Side-chain changes in a nanobody directed at a cyanobacterial transposase family protein

The surface covered by the nanobody consisted mainly of strands, where aliphatic and aromatic side chains lay among basic ones, together with loop residues and a glutamate on a helix. It belonged to a transposase family protein from Cyanophyceae. All structures and outcomes described here were predicted by a model, and none was measured.

Target sequence: MDFYLDYILDLPGVKVESCTQIEGRILLGLRILGEGIVCHHCQQYTEQLHQNRPILVRDLPVFGRPVYLKIPRRQFYCPSCQRYPTERIDFLDIKRRHTQRYEQNIYERVKQSSMEQIGREEELSYHEIKEIFARGNKVQKKNRLETG

Starting nanobody: QLQLQESGPGLVKPSETLSLTCTVSGGSISRSGYAWGWIRQPPGKGLEWIGHIHSLVYIDYNPSLENRVTISVDTSKNQFSLKLSSVTAADTAVYYCARKNGDYLQGGPSLFDYRGQGTLVTVSS

Predicted complex (target, then binder):
Amino acid sequence: MDFYLDYILDLPGVKVESCTQIEGRILLGLRILGEGIVCHHCQQYTEQLHQNRPILVRDLPVFGRPVYLKIPRRQFYCPSCQRYPTERIDFLDIKRRHTQRYEQNIYERVKQSSMEQIGREEELSYHEIKEIFARGNKVQKKNRLETG
Amino acid sequence: QLQLQESGPGLVKPSETLSLTCTVSGGSISRSGYAWGWIRQPPGKGLEWIGHIHSLVYIDYNPSLENRVTISVDTSKNQFSLKLSSVTAADTAVYYCARKNGDYLQGGPSLFDYRGQGTLVTVSS
Repeated sequence: MDFYLDYILDLPGVKVESCTQIEGRILLGLRILGEGIVCHHCQQYTEQLHQNRPILVRDLPVFGRPVYLKIPRRQFYCPSCQRYPTERIDFLDIKRRHTQRYEQNIYERVKQSSMEQIGREEELSYHEIKEIFARGNKVQKKNRLETG
Repeated sequence: QLQLQESGPGLVKPSETLSLTCTVSGGSISRSGYAWGWIRQPPGKGLEWIGHIHSLVYIDYNPSLENRVTISVDTSKNQFSLKLSSVTAADTAVYYCARKNGDYLQGGPSLFDYRGQGTLVTVSS
């Protein structure tokens, strides 16, 4: 049943488990397809799940409706180094509440409009828009240095 | 400064629906990253979590109440509401509306960082 939602979502390593709508906002519940992670401290693989505390992350809208993703935030025990790495998600920067593609969309729109107007449209504070824009500038500077 | 104020009838007849509204000032309920919810304290007992709505898209209810409870929002009035159906004397309590900050979706009465003054609702004939 969710085959078409996975195609529309087009995010790596996840599958849509549920789709609900409240007040014109869409919530997609996601499952991460892997059983474990490679520990970023020592590079050894572990499947020893310690905890899973899902988070809500804002993504690009569908048909004009805001979209939120309920994404697992899994933490594993790494027996090799005895640490508790948190799974990294390819389309989401560490500790962020917006997907990379959502932040890129905001970044491009701010260049063509005011942060205040974008904040009203997205129901985000000026401070949140400013932080997204600052992060986008760092990405653009890094890209120019690496490709230029 | 963020302020939450409960409103609604203080007396409800058995079998009817308890209905409360929380008016939020000094902040927007539309901002993502916050949960807005309800807790209650029956006379002489501890706090009990009723439920919350996180970022206006994720609703979670106390399993013991979920078949009778509905939480809703009205963003145009910056309000959220509680309806508890089929009440009995056991539902007599002080009801508080509250806010939780963070990405932690799990409910519980100790997870809220702001709450209202509370309003006593008595279920009686």

Residues are numbered sequentially along each chain, not by an antibody convention. Initially, the binder's CDR1 loop met target Tyr68 and Glu128, CDR2 lay over the strands around target Arg25 and Leu27, and CDR3 ran along target Arg53 to Leu56. Each round altered the best design so far, called the incumbent, and was judged against it.

1. Changing binder Leu105 to Phe in CDR3 weakened predicted binding, and the starting design remained the incumbent. Leucine had rested against target Pro54, Leu56 and Lys70, and the ring kept these contacts while adding Ile55. However, binder Asp103 lost target Ile55 and its salt bridge to Arg73, and binder His54 gave way to binder Val57 at target Leu56, suggesting that the extra bulk disturbed its neighbours.

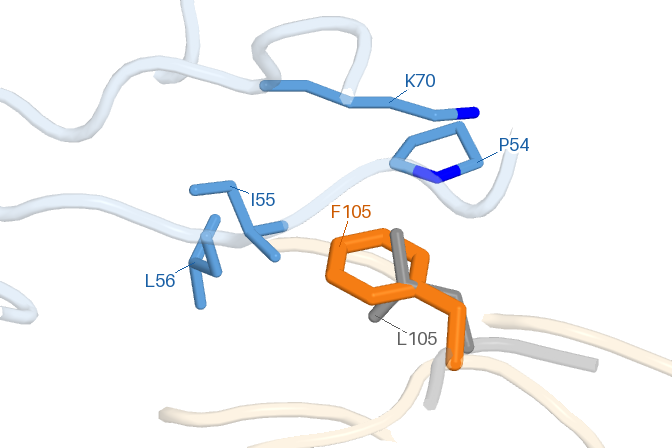
Binder Leu105 to Phe, with the old side chain in gray, the new one in orange, and target Pro54, Ile55, Leu56 and Lys70 in blue. The close-ups each come from a single predicted structure, whose polar contacts are dashed; the discussion ignores those that don't recur across predictions.

2. Binder Asp103 to Thr, also in CDR3, was predicted to be beneficial and was carried forward. Threonine gave up the salt bridges to target Arg73 and Arg97, stayed against Ile55 and Arg97, and gained a main-chain hydrogen bond with target Leu56. Elsewhere, binder Ser30 and Ser55 gained hydrogen bonds to target Arg25. Threonine favours extended conformations, so better pairing with the target strand may have outweighed the lost charge.

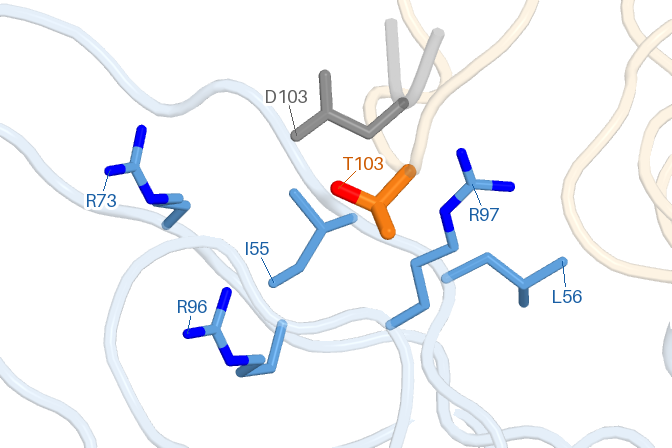
Binder Asp103 to Thr, with target Ile55, Leu56, Arg73 and Arg97.

3. With binder Ser32 changed to Trp in CDR1, the design ranked lower, so serine stayed. Serine had touched only target Tyr68, whereas the indole also reached target Leu56 through Arg58, Arg97 and Leu124 and hydrogen-bonded to His98. Binder Ser55 lost its contact with target Tyr68, so the wider reach may have reflected crowding.

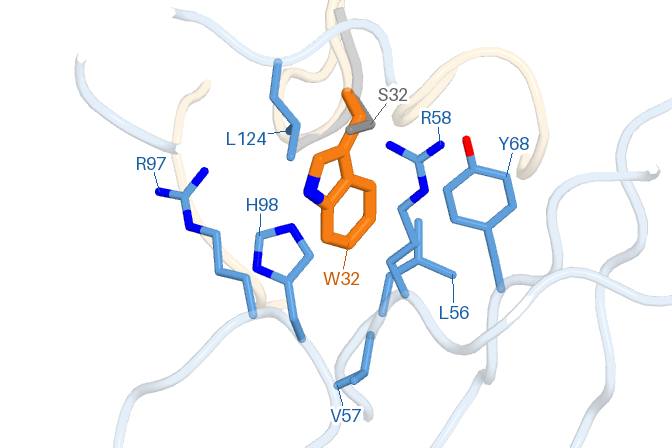
Binder Ser32 to Trp, with target residues including Arg58, Tyr68, Arg97 and His98.

4. Binder Ser30 to Lys in CDR1 and Gly102 to Ser in CDR3 together strengthened predicted binding, and both entered the incumbent. Lysine kept the backbone hydrogen bond to target Arg25 and lay against Glu123, forming a salt bridge. Ser102 only grazed target Arg97, where glycine had made no steady contact. The charge pair was a plausible cause, but neither change was tested alone.

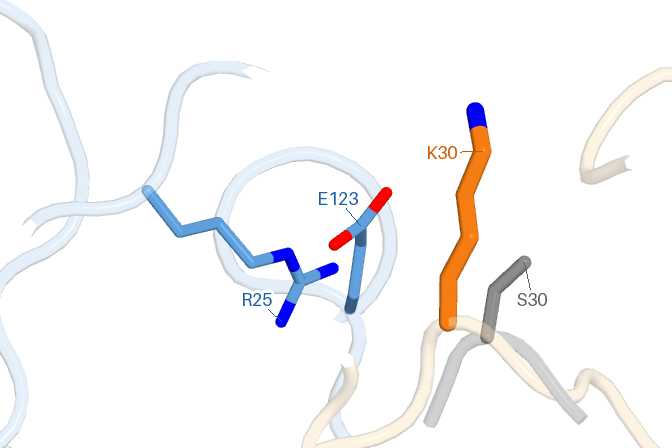
Binder Ser30 to Lys, with target Arg25 and Glu123.

5. The CDR3 change of binder Asn101 to Asp was predicted to be neutral and was not adopted. A hydrogen bond to target Arg97 became a salt bridge, whose attraction may have been offset by the cost of taking a carboxylate out of water.

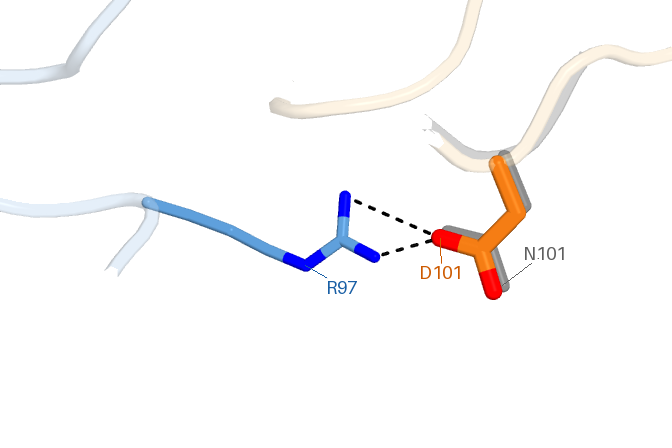
Binder Asn101 to Asp, with target Arg97.

6. Binder Tyr58 to Leu in CDR2 made the design less likely to bind, by the model, and tyrosine was retained. The aromatic side chain had spanned target Leu27 and Lys70, while leucine met only Leu27, probably because it was too short to cover both.

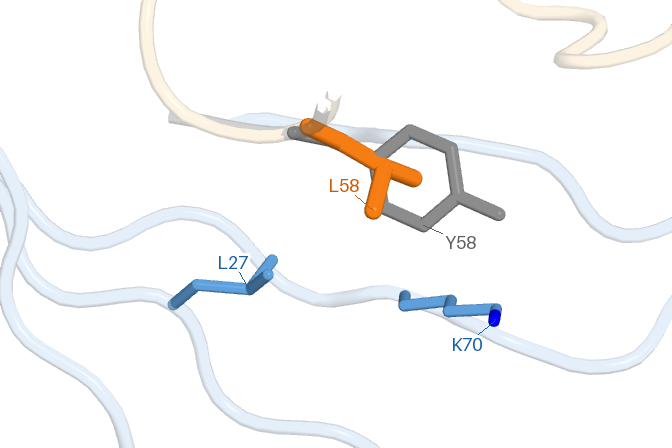
Binder Tyr58 to Leu, with target Leu27 and Lys70.

7. This round combined binder Ser32 to Tyr in CDR1 with Tyr104 to Leu in CDR3, and the variant ranked lower and was set aside. Tyr32 extended beyond target Tyr68 to hydrogen-bond with the target backbone at Leu56, Arg58 and Arg97, while binder Ser55 again lost target Tyr68. Tyr104 had lain against target Arg53, Ile55 and Arg73, but leucine merely brushed Arg53, Pro54 and Ile55. This round alone could not separate the two effects.

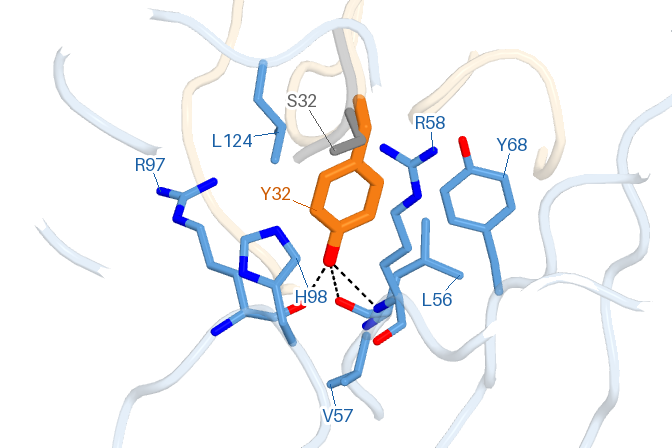
Binder Ser32 to Tyr, with target residues including Leu56, Arg58, Tyr68 and Arg97.

8. Changing binder Tyr104 to Lys was predicted to be deleterious, and the incumbent stood. Lysine lost the ring's contacts with target Arg53 and Arg73 and scarcely reached Pro54 and Ile55. A positive charge was probably ill suited to a site bordered by arginines.

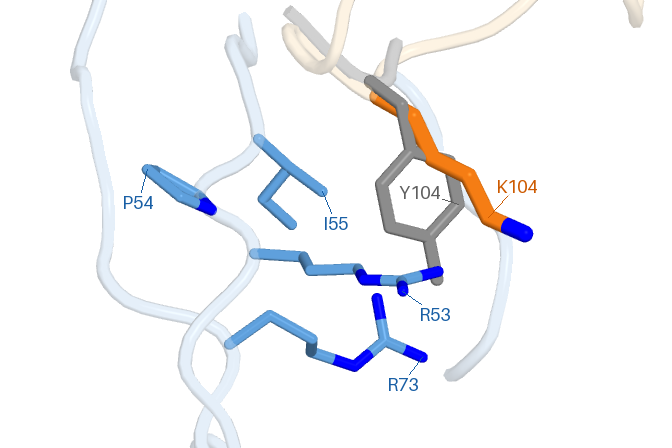
Binder Tyr104 to Lys, with target Arg53, Pro54, Ile55 and Arg73.

9. When binder Tyr104 was changed to Trp, predicted binding was weaker, and tyrosine again remained. The indole stayed against target Arg53 but lost Ile55 and Arg73. Aromatic character alone seemed insufficient, perhaps because the larger ring could not settle in the same place.

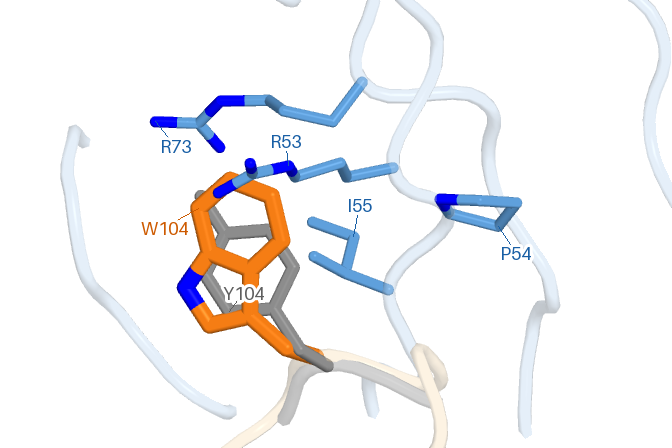
Binder Tyr104 to Trp, with target Arg53, Pro54, Ile55 and Arg73.

10. Binder Tyr104 to Leu, made alone, ranked about level with the incumbent and was not kept. Light contacts with target Arg53, Pro54 and Ile55 replaced the tyrosine's firmer ones at no evident cost, so lost packing could not by itself explain the lysine and tryptophan results. The outcome also implicated binder Tyr32, alone or in combination, in the decline of round 7.

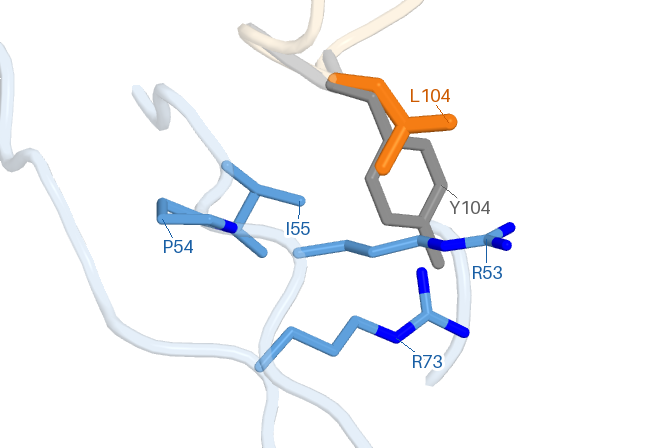
Binder Tyr104 to Leu, with target Arg53, Pro54, Ile55 and Arg73.

11. Binder Arg31 to Ile in CDR1 made the design more likely to bind, by the model, and produced a new incumbent. A salt bridge to target Glu128 was exchanged for packing against the target loop at Leu124 and Ser125. Binder Thr103 gained a further hydrogen bond to the backbone of target Leu56, although binder Lys30 and Ser55 lost theirs to target Arg25. Covering nonpolar surface may have been worth more than a charge pair made by a flexible arginine.

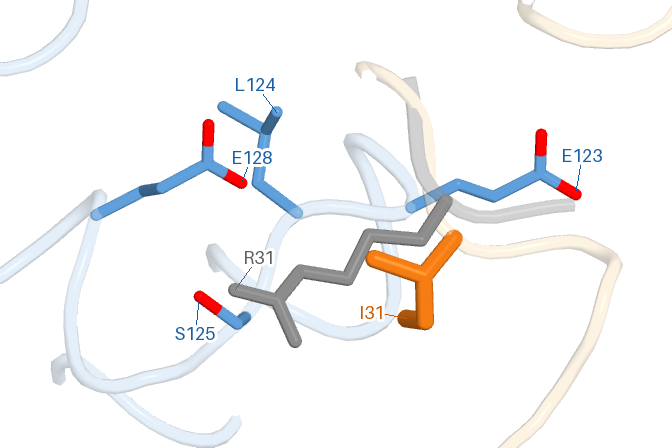
Binder Arg31 to Ile, with target Glu123, Leu124, Ser125 and Glu128.

12. Repeated on this incumbent, binder Asn101 to Asp left predicted binding essentially unchanged, and asparagine stayed. As before, a salt bridge to target Arg97 replaced the hydrogen bond without apparent advantage.

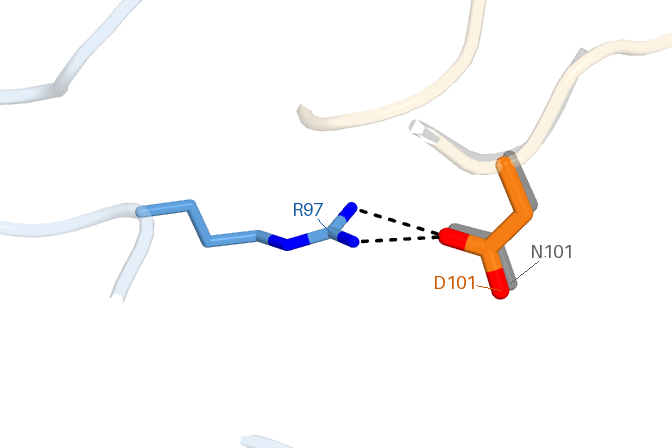
Binder Asn101 to Asp, shown beside target Arg97.

13. Binder Thr103 to Leu and Leu105 to Phe were jointly predicted to be strongly deleterious, and both were discarded. Main-chain bonds to target Leu56 and Pro54 persisted, but Leu103, lacking a hydroxyl, lost threonine's additional bond to the target backbone. Phe105 kept the same partners as leucine, while binder Tyr58 lost target Lys70 and binder Tyr104 lost target Arg73. Phenylalanine had been unfavourable in round 1, so both changes may have contributed.

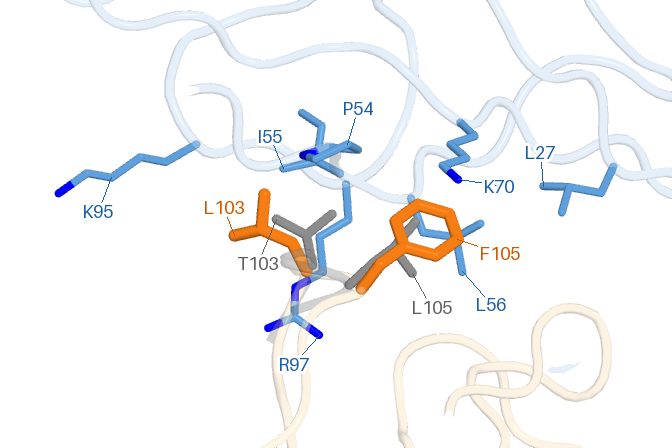
Binder Thr103 to Leu and Leu105 to Phe, with target residues including Pro54, Ile55, Leu56, Lys70 and Arg97.

14. With binder Gln106 changed to Trp in CDR3, the design ranked far lower, and glutamine was kept. Its hydrogen bond to target Arg53 disappeared, and tryptophan found no stable partner on the target. Trading a polar contact for unused bulk was a plausible cause, although the contacts hardly explained so large a fall.

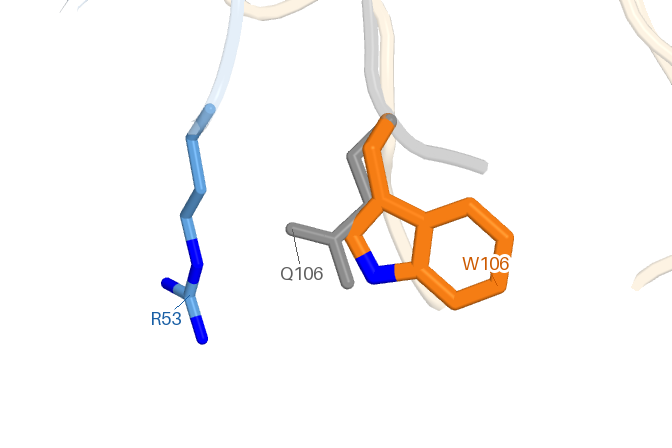
Binder Gln106 to Trp, with target Arg53.

15. Binder Leu56 to Ile in CDR2, combined with Tyr104 to His in CDR3, gave much weaker predicted binding, and neither was adopted. Isoleucine kept target Arg25 and added Ile22, but histidine made no lasting contact in place of tyrosine's. Binder Thr103 lost target Ile55 and its additional bond to target Leu56, and binder Lys30 lost its salt bridge. Despite some new contacts elsewhere, the disturbance appeared widespread and could not be assigned to either change.

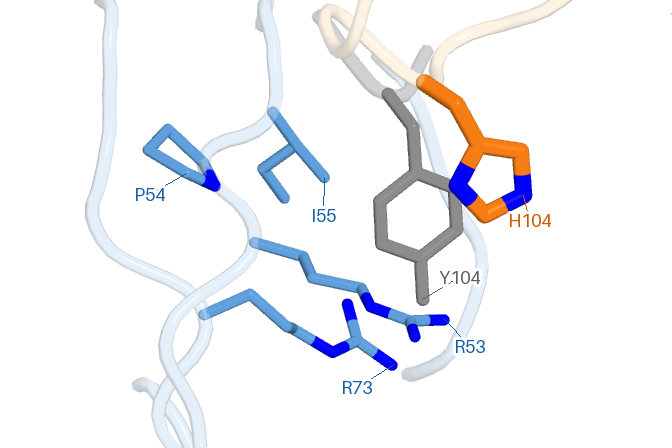
Binder Tyr104 to His, with target Arg53, Pro54, Ile55 and Arg73.

The best design overall was the incumbent from round 11, carrying Ser30 to Lys, Arg31 to Ile, Gly102 to Ser and Asp103 to Thr. It ranked far higher than the start, and its interface was predicted with confidence.

Final nanobody: QLQLQESGPGLVKPSETLSLTCTVSGGSIKISGYAWGWIRQPPGKGLEWIGHIHSLVYIDYNPSLENRVTISVDTSKNQFSLKLSSVTAADTAVYYCARKNSTYLQGGPSLFDYRGQGTLVTVSS

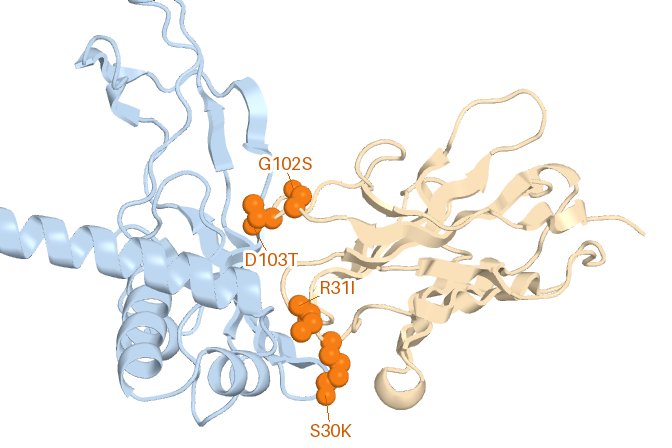
The final complex, with the target in pale blue, the binder in pale orange and the side chains that differ from the start as orange spheres.

Against this target, the predictions favoured a CDR3 that paired its main chain with target Pro54 and Leu56, with a small hydroxyl-bearing threonine at binder position 103, an aliphatic leucine at 105 and a polar glutamine at 106 to meet target Arg53. Binder position 104 accepted tyrosine or leucine, and 101 accepted asparagine or aspartate. In CDR2, the model preferred a tyrosine at 58 that spanned target Leu27 and Lys70. In CDR1, it favoured hydrophobic isoleucine at 31, a small residue at 32 and, tested only alongside binder Ser102, lysine at 30 facing target Glu123.

The predictions argued against large rings at binder positions 32, 105 and 106, and against lysine or tryptophan at 104. Although the target surface was rich in arginine, acidic residues at binder positions 101 and 103 brought no predicted advantage, and side chains that fitted the site appeared to matter more than additional contacts.